# A nanobody against an archaeal UPF0033 protein

The surface this nanobody covers runs along a strand near the target's N-terminus, reaching the loop that follows, neighbouring strands and one face of a helix. The target is a UPF0033 domain-containing protein from unclassified Candidatus Bathyarchaeota. All structures and binding effects here are predicted, and none has been measured.

Target sequence: MGDTQSKENVLDVRGTICPYPQLKTKVVLDKLGPGENLKILLDDRESANNIRIVIDQLGDTILETTDEDEEITMLIQKSKRDFKSSLKMKLSE

Starting nanobody: EVQLVESGGGLVQTGDSLRLSCAASGSTLPPDAMAWFRQAPGKQRELVARVNSFLITKYADFAKVRFTISRDTAKQTVYLQMSSLRPEDTAVYYCAVYSDSYRYWGQGTQVTVSS

Co-folded model of the target and the binder:
Amino acid sequence: MGDTQSKENVLDVRGTICPYPQLKTKVVLDKLGPGENLKILLDDRESANNIRIVIDQLGDTILETTDEDEEITMLIQKSKRDFKSSLKMKLSE
Amino acid sequence: EVQLVESGGGLVQTGDSLRLSCAASGSTLPPDAMAWFRQAPGKQRELVARVNSFLITKYADFAKVRFTISRDTAKQTVYLQMSSLRPEDTAVYYCAVYSDSYRYWGQGTQVTVSS
């Protein structure tokens, strides 16, 4: 008891085409705090592959991917790196 | 913060039509997508239809012929036109809105179709 349910972070990019899914994903992941989860909803495997590349480049983790007849869900966890390090990196860019 | 107001449910007879509405407010950004789900007693919530900001739609198989989703971008409102209603369509219908990387749920509106 006393648990505050986290907001369910769900990014829906179904029905869109390259480069929108990966660019939107990057913008959203940059806003997440360490260890926070994001569910991404996709309807095309090319977008999923492009997003995997973005996730790998950012150093975040794909916890789960499901693909049921073109309905794709990816569960991503933001890196648990130190918040100060992440903030420092953003400021130096 | 998105707030949802659903309306249009009610008690109707087999063969009737209903139009559900869901208005989203509280955000300066248009929703990425808006959807209708339904849940009958003892069953899991299931998609009825969704529409994104590019007006691309998806329907559940049971809805493809009898239901139409549409969206009024200026009012940030999604509609579900339900035709040829059957007792099997009896459920609580929920609006879902995907905005700014969050999913928001409405409180639900009851649709009851009598034989």

Numbering is sequential along each chain and follows no antibody scheme. Each round makes replacements in the parent, the best design so far, and is judged against it.

## CDR1 and the loops beside it

What does D32->N do in CDR1, where the binder's aspartate only grazes target L11, D12, Y20 and K24? Predicted affinity is much lower, and no reliable pose emerges. Asparagine keeps the size and drops the charge, but such faint contacts do not explain the loss.

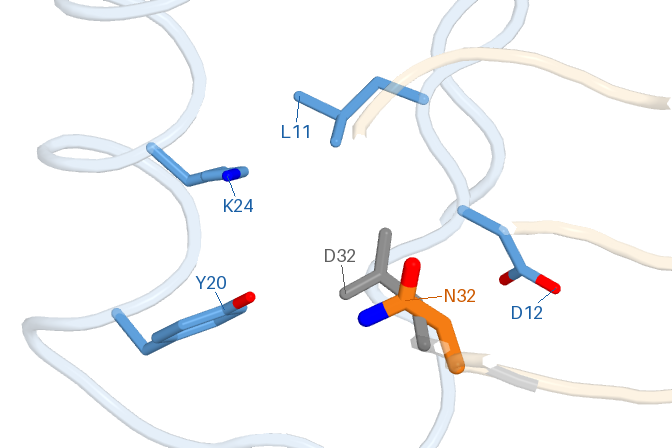
D32->N near target L11, D12, Y20 and K24, with the old side chain gray, the new one orange and target residues blue. Dashes in these pictures mark polar contacts in a single prediction; the description keeps to bonds found in a majority of the models.

How does CDR3 take S101->V + Y102->I? The serine makes a backbone hydrogen bond with target V10 and rests on V28, while the tyrosine lies against target K7 and N9. The pair is expected to hurt badly, leaving the binding mode uncertain. Both new side chains branch close to the backbone and may fit poorly here, though either could be responsible.

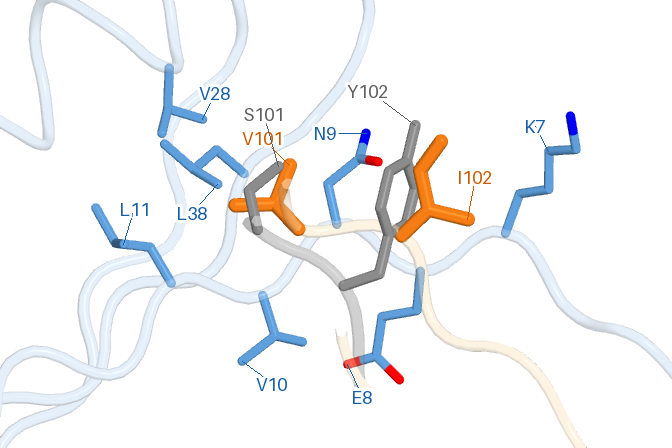
S101->V + Y102->I among target residues including K7, N9, V10 and V28.

What about I56->Q + S101->W, changing that same serine along with a CDR2 isoleucine that rests on target G15? This comes out ahead in the prediction and becomes the parent. W101 keeps the backbone bond and packs against target L11, V28 and L32, while Q56 only skims G15. Binder K58 and D100 gain salt bridges to target E71 and K24, respectively. Binder N52, F54 and Y102 lose their respective holds on target R14, T16 and N9. A large ring covering the hydrophobic patch between strand and helix is a plausible cause, but neither replacement is tested alone.

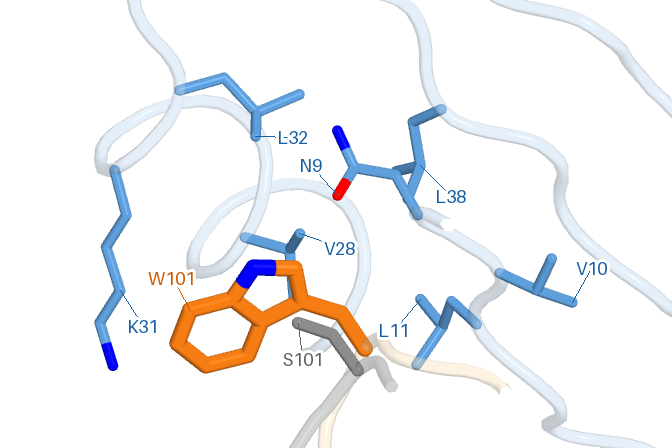
S101->W with target residues including V10, L11, V28 and L32.

Can the binder accept Y102->E + R103->Y? Y102 touches target K7 and bonds to the backbone of V10. R103 holds target E8 through both a backbone bond and a salt bridge, rests on V10 and sits near the like-charged K39. The prediction puts this variant far behind, without a dependable pose. Losing the tyrosine's packing, the arginine's charge pairing or both may loosen CDR3 from the strand.

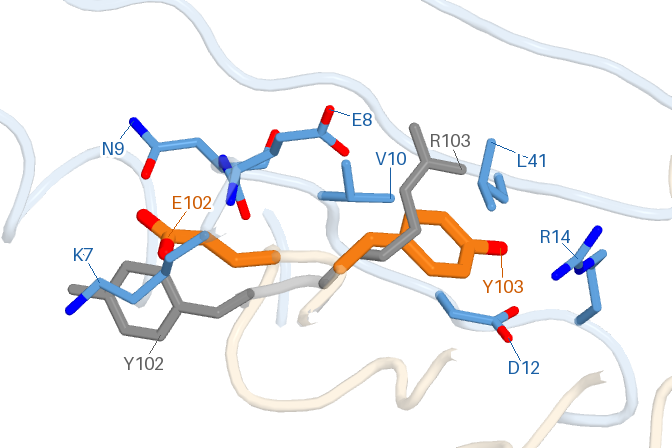
Y102->E + R103->Y laid onto the parent's pose, near target K7, E8, N9 and V10.

## The target's strand and the loop at R14

What follows from R50->W in CDR2, where the arginine forms a salt bridge with target E71 but also lies against the positive R14? Predicted affinity is higher, and the replacement is carried forward. W50 hydrogen-bonds to target D12 and packs on D12 and R14. Binder N52 regains its bond to the R14 backbone, and W101 reaches target L38. The tryptophan probably relieves charge repulsion while offering the target's arginine a flat face to lie on.

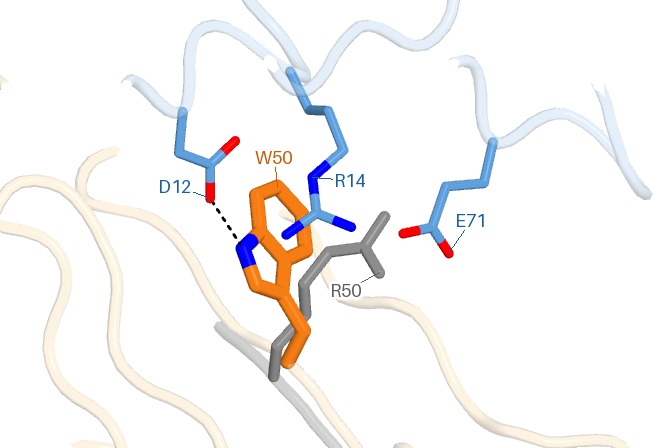
R50->W beside target D12, R14 and E71.

Is lysine equivalent to arginine in R103->K, at the position that pairs with target E8 and rests on V10? It is predicted to be very harmful, with no convincing pose. Charge alone seems insufficient, and arginine's longer reach and flat, multiply hydrogen-bonding tip may be what suits E8.

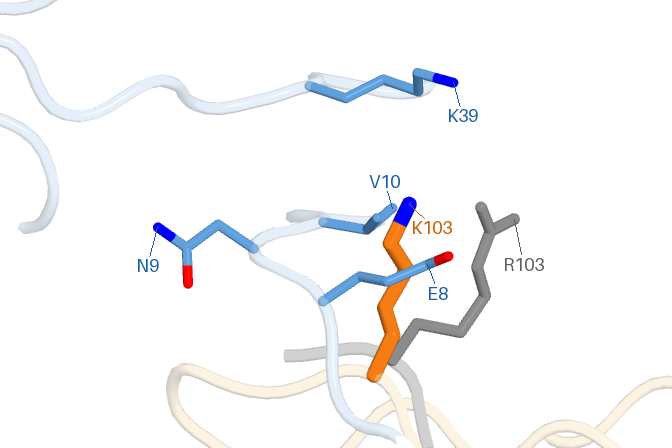
R103->K laid onto the parent's pose, near target E8, N9, V10 and K39.

Where does Y98->P + W101->Y lead? Y98 covers target V10, D12 and L41, and W101 now packs against target N9, L11, V28, L32 and L38. Predicted affinity is far lower, and the complex cannot be placed with confidence. Proline removes an aromatic ring and constrains the backbone, while tyrosine is smaller than tryptophan, so packing could suffer at either site.

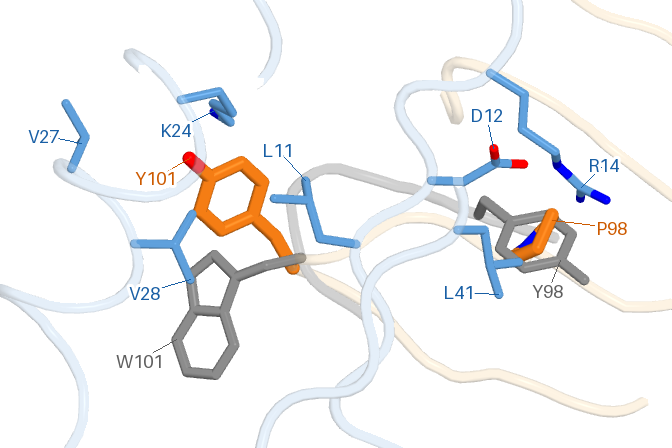
Y98->P + W101->Y laid onto the parent's pose, with target residues including L11, D12, V28 and L41.

And W50->L + D100->E, when the tryptophan engages target D12 and R14 and the aspartate pairs with target K24? These are expected to hurt greatly, and no trustworthy pose results. Leucine cannot donate the side-chain hydrogen bond, and the longer glutamate may misplace its charge. The two effects cannot be separated.

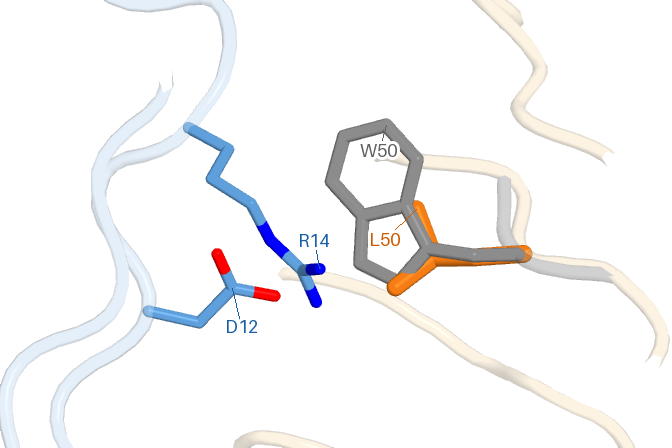
W50->L laid onto the parent's pose, beside target D12 and R14.

## The rim of the interface

What happens with D32->H, given that this aspartate has no lasting target contact in the parent? The design falls far behind in the prediction and has no settled pose. Contacts offer no explanation, although the position might influence how the binder's loops sit.

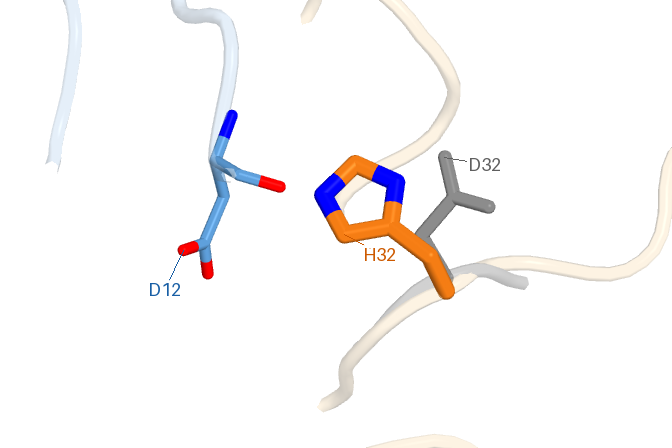
D32->H laid onto the parent's pose, near target D12.

How does Y104->N fare at the end of CDR3, where the tyrosine lies along target K7? Predicted affinity is sharply lower, with the pose in doubt. A ring can shelter the hydrocarbon stem of a lysine, which a short, polar asparagine probably cannot.

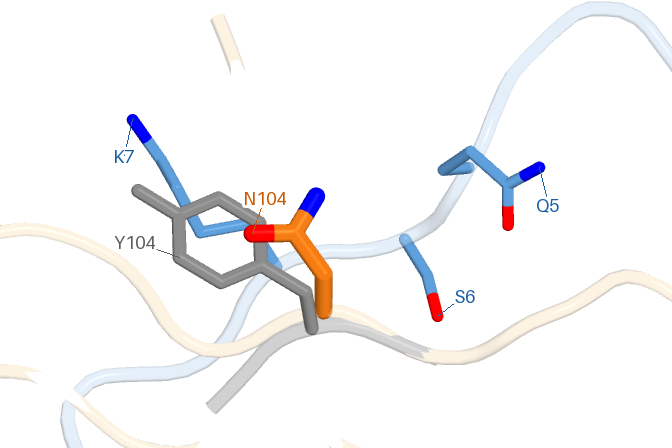
Y104->N laid onto the parent's pose, near target Q5, S6 and K7.

## The CDR3 rings and CDR2

What comes of Y98->R + W101->F, replacing the ring over target V10, D12 and L41 and the ring in the patch around target L11 and V28? The combination is predicted to be strongly harmful and yields no secure pose. Arginine could in principle pair with D12 but may cover V10 and L41 poorly, and phenylalanine offers less surface than tryptophan.

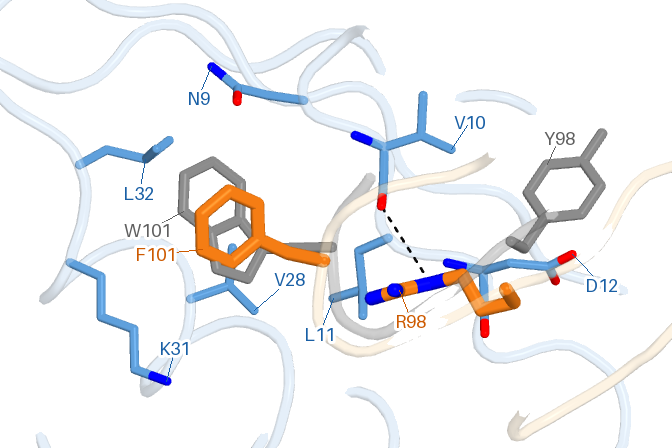
Y98->R + W101->F with target residues including V10, L11, D12 and V28.

How does CDR2 respond to Q56->L + K58->Y? The glutamine hardly meets target G15, whereas the lysine lies against target E71 and forms a salt bridge with it. Predicted affinity is much lower, and the arrangement is unresolved. Losing that charge pair is a reasonable suspect, though the leucine is not cleared.

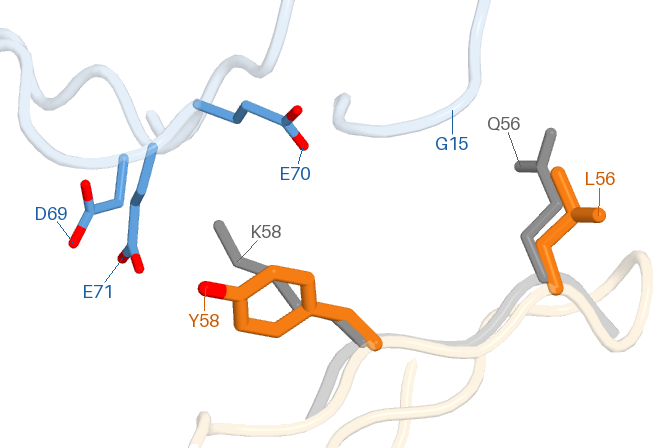
Q56->L + K58->Y laid onto the parent's pose, near target G15, D69, E70 and E71.

What of Q56->D + Y102->Q, which changes the same glutamine and the tyrosine touching target K7 and V10? This finishes far behind in the prediction, lacking a credible pose. Glutamine at 102 can still make backbone bonds, so lost ring packing or the new charge at 56 is the likelier cause.

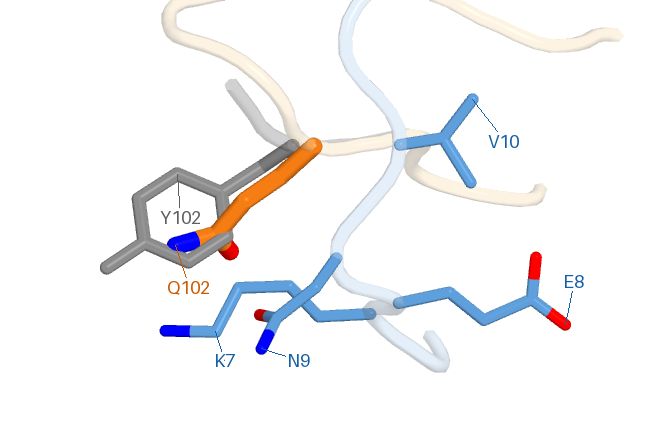
Y102->Q laid onto the parent's pose, near target K7, E8, N9 and V10.

Now, what does D32->H + F54->G do? The aspartate has no persistent contact, and the phenylalanine merely brushes target G15 and T16. The pair is predicted to be helpful and becomes the parent. H32 hydrogen-bonds to the backbone of target D12 and R14 and packs on D12, while G54 makes no steady contact. Binder N52 loses its bond to R14, and W101 loses target L32.

Histidine alone was predicted to be very harmful in the same parent, so its effect depends on position 54. Glycine may give the loops room or flexibility to seat it, but glycine alone is untested.

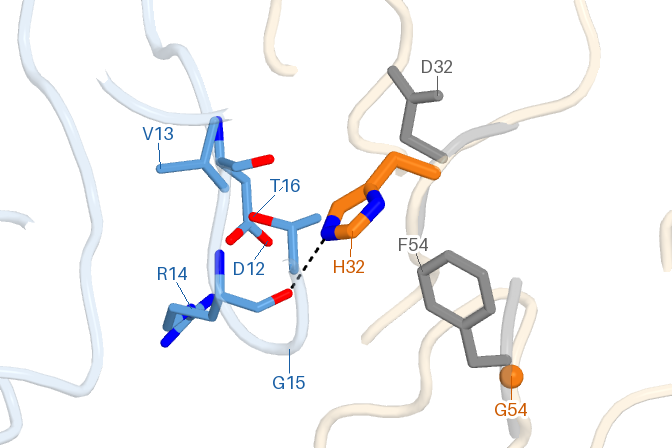
D32->H + F54->G along target D12, V13, R14, G15 and T16.

## CDR3 along the strand and helix

What does Y102->V reveal about the tyrosine that lies on target K7 and N9 and bonds to the V10 backbone? The replacement is expected to hurt severely, and no firm pose is found. Made alone, it suggests that the broad ring matters, in keeping with the paired replacements at this position.

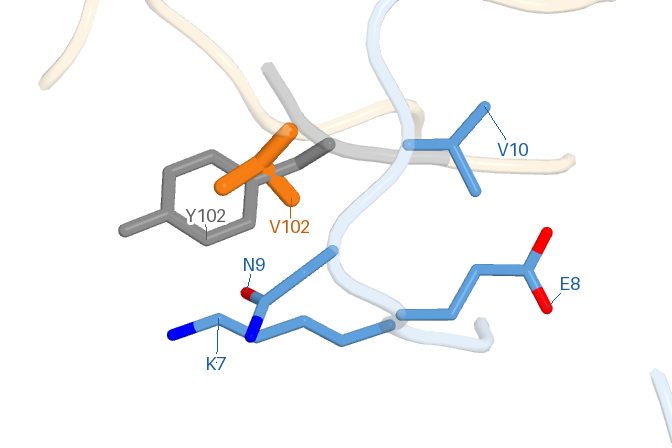
Y102->V beside target K7, E8, N9 and V10.

And what does Y98->S say about the ring covering target V10, D12 and L41? Predicted affinity is far lower, with no well-defined complex. Serine keeps a hydroxyl but probably leaves the hydrophobic surface of V10 and L41 uncovered.

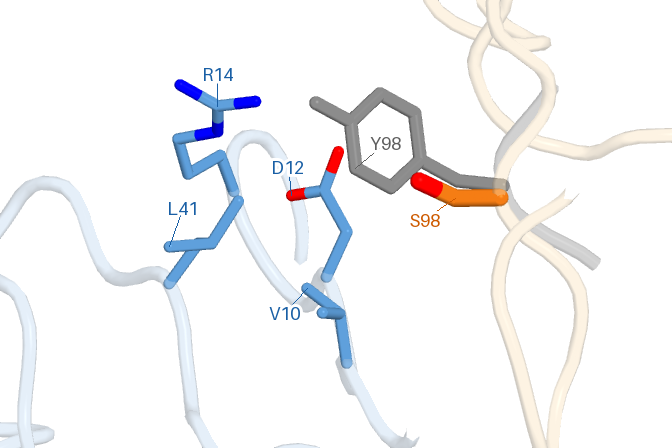
Y98->S laid onto the parent's pose, near target V10, D12, R14 and L41.

How do D100->N + Y104->V behave, in place of the partners of target K24 and K7? They come out far behind in the prediction, and the pose is unreliable. Asparagine cannot form the salt bridge, and valine has less surface to offer K7. Either loss might be enough.

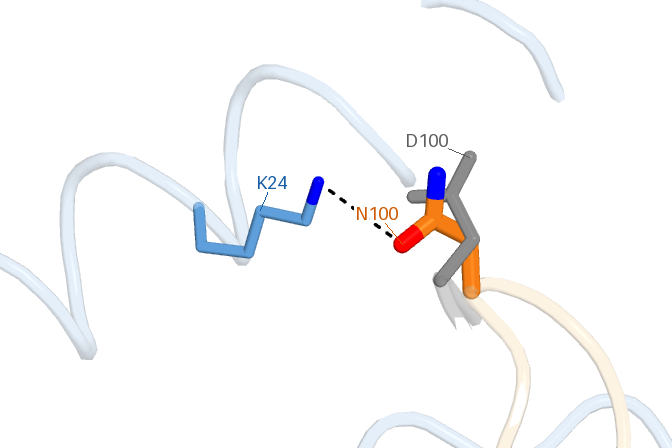
D100->N near target K24.

What results from W101->Q + Y102->S? Both old residues bond to the backbone of target V10, with the tryptophan packing on target L11, V28, K31 and L38 and the tyrosine on K7 and N9. The prediction marks the pair as very harmful and gives no clear pose. Smaller polar side chains probably give up the packing that supports those backbone bonds.

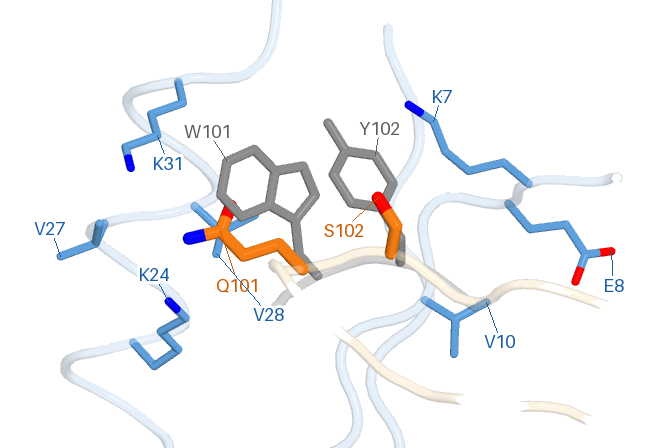
W101->Q + Y102->S laid onto the parent's pose, with target residues including K7, V10, V28 and K31.

## The whole interface

The best design carries D32->H + R50->W + F54->G + I56->Q + S101->W. Its predicted affinity is much higher than that of the starting nanobody, and its interface is modelled with confidence.

Final nanobody: EVQLVESGGGLVQTGDSLRLSCAASGSTLPPHAMAWFRQAPGKQRELVAWVNSGLQTKYADFAKVRFTISRDTAKQTVYLQMSSLRPEDTAVYYCAVYSDWYRYWGQGTQVTVSS

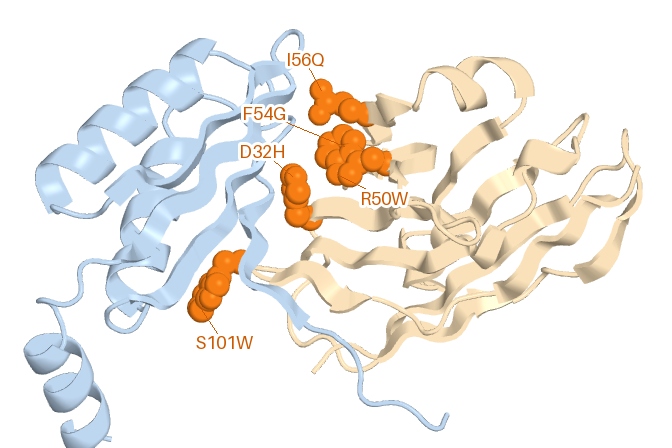
The final complex, with the target pale blue, the binder pale orange and side chains that differ from the start as orange spheres.

The predictions favor a binder that pairs its backbone with the target's strand, as positions 101 to 103 do with target V10 and E8, extended by framework W105 at target S6. Around that pairing they favor aromatic side chains: Y98 over target V10 and L41, Y102 and Y104 along target K7, and W101 against target L11, V28 and L38. Near target D12 and R14, they favor tryptophan at 50, and histidine at 32 when accompanied by glycine at 54.

Among charged partners, the clearest preference is for arginine at 103 opposite target E8. Binder D100 against target K24 and binder K58 against target D43 and E71 also look worth keeping, although each was changed only alongside another residue. The predictions argue against shrinking the CDR3 rings, placing positive charge against target R14, and assuming that a similar side chain, or a position with little contact, is safe to swap.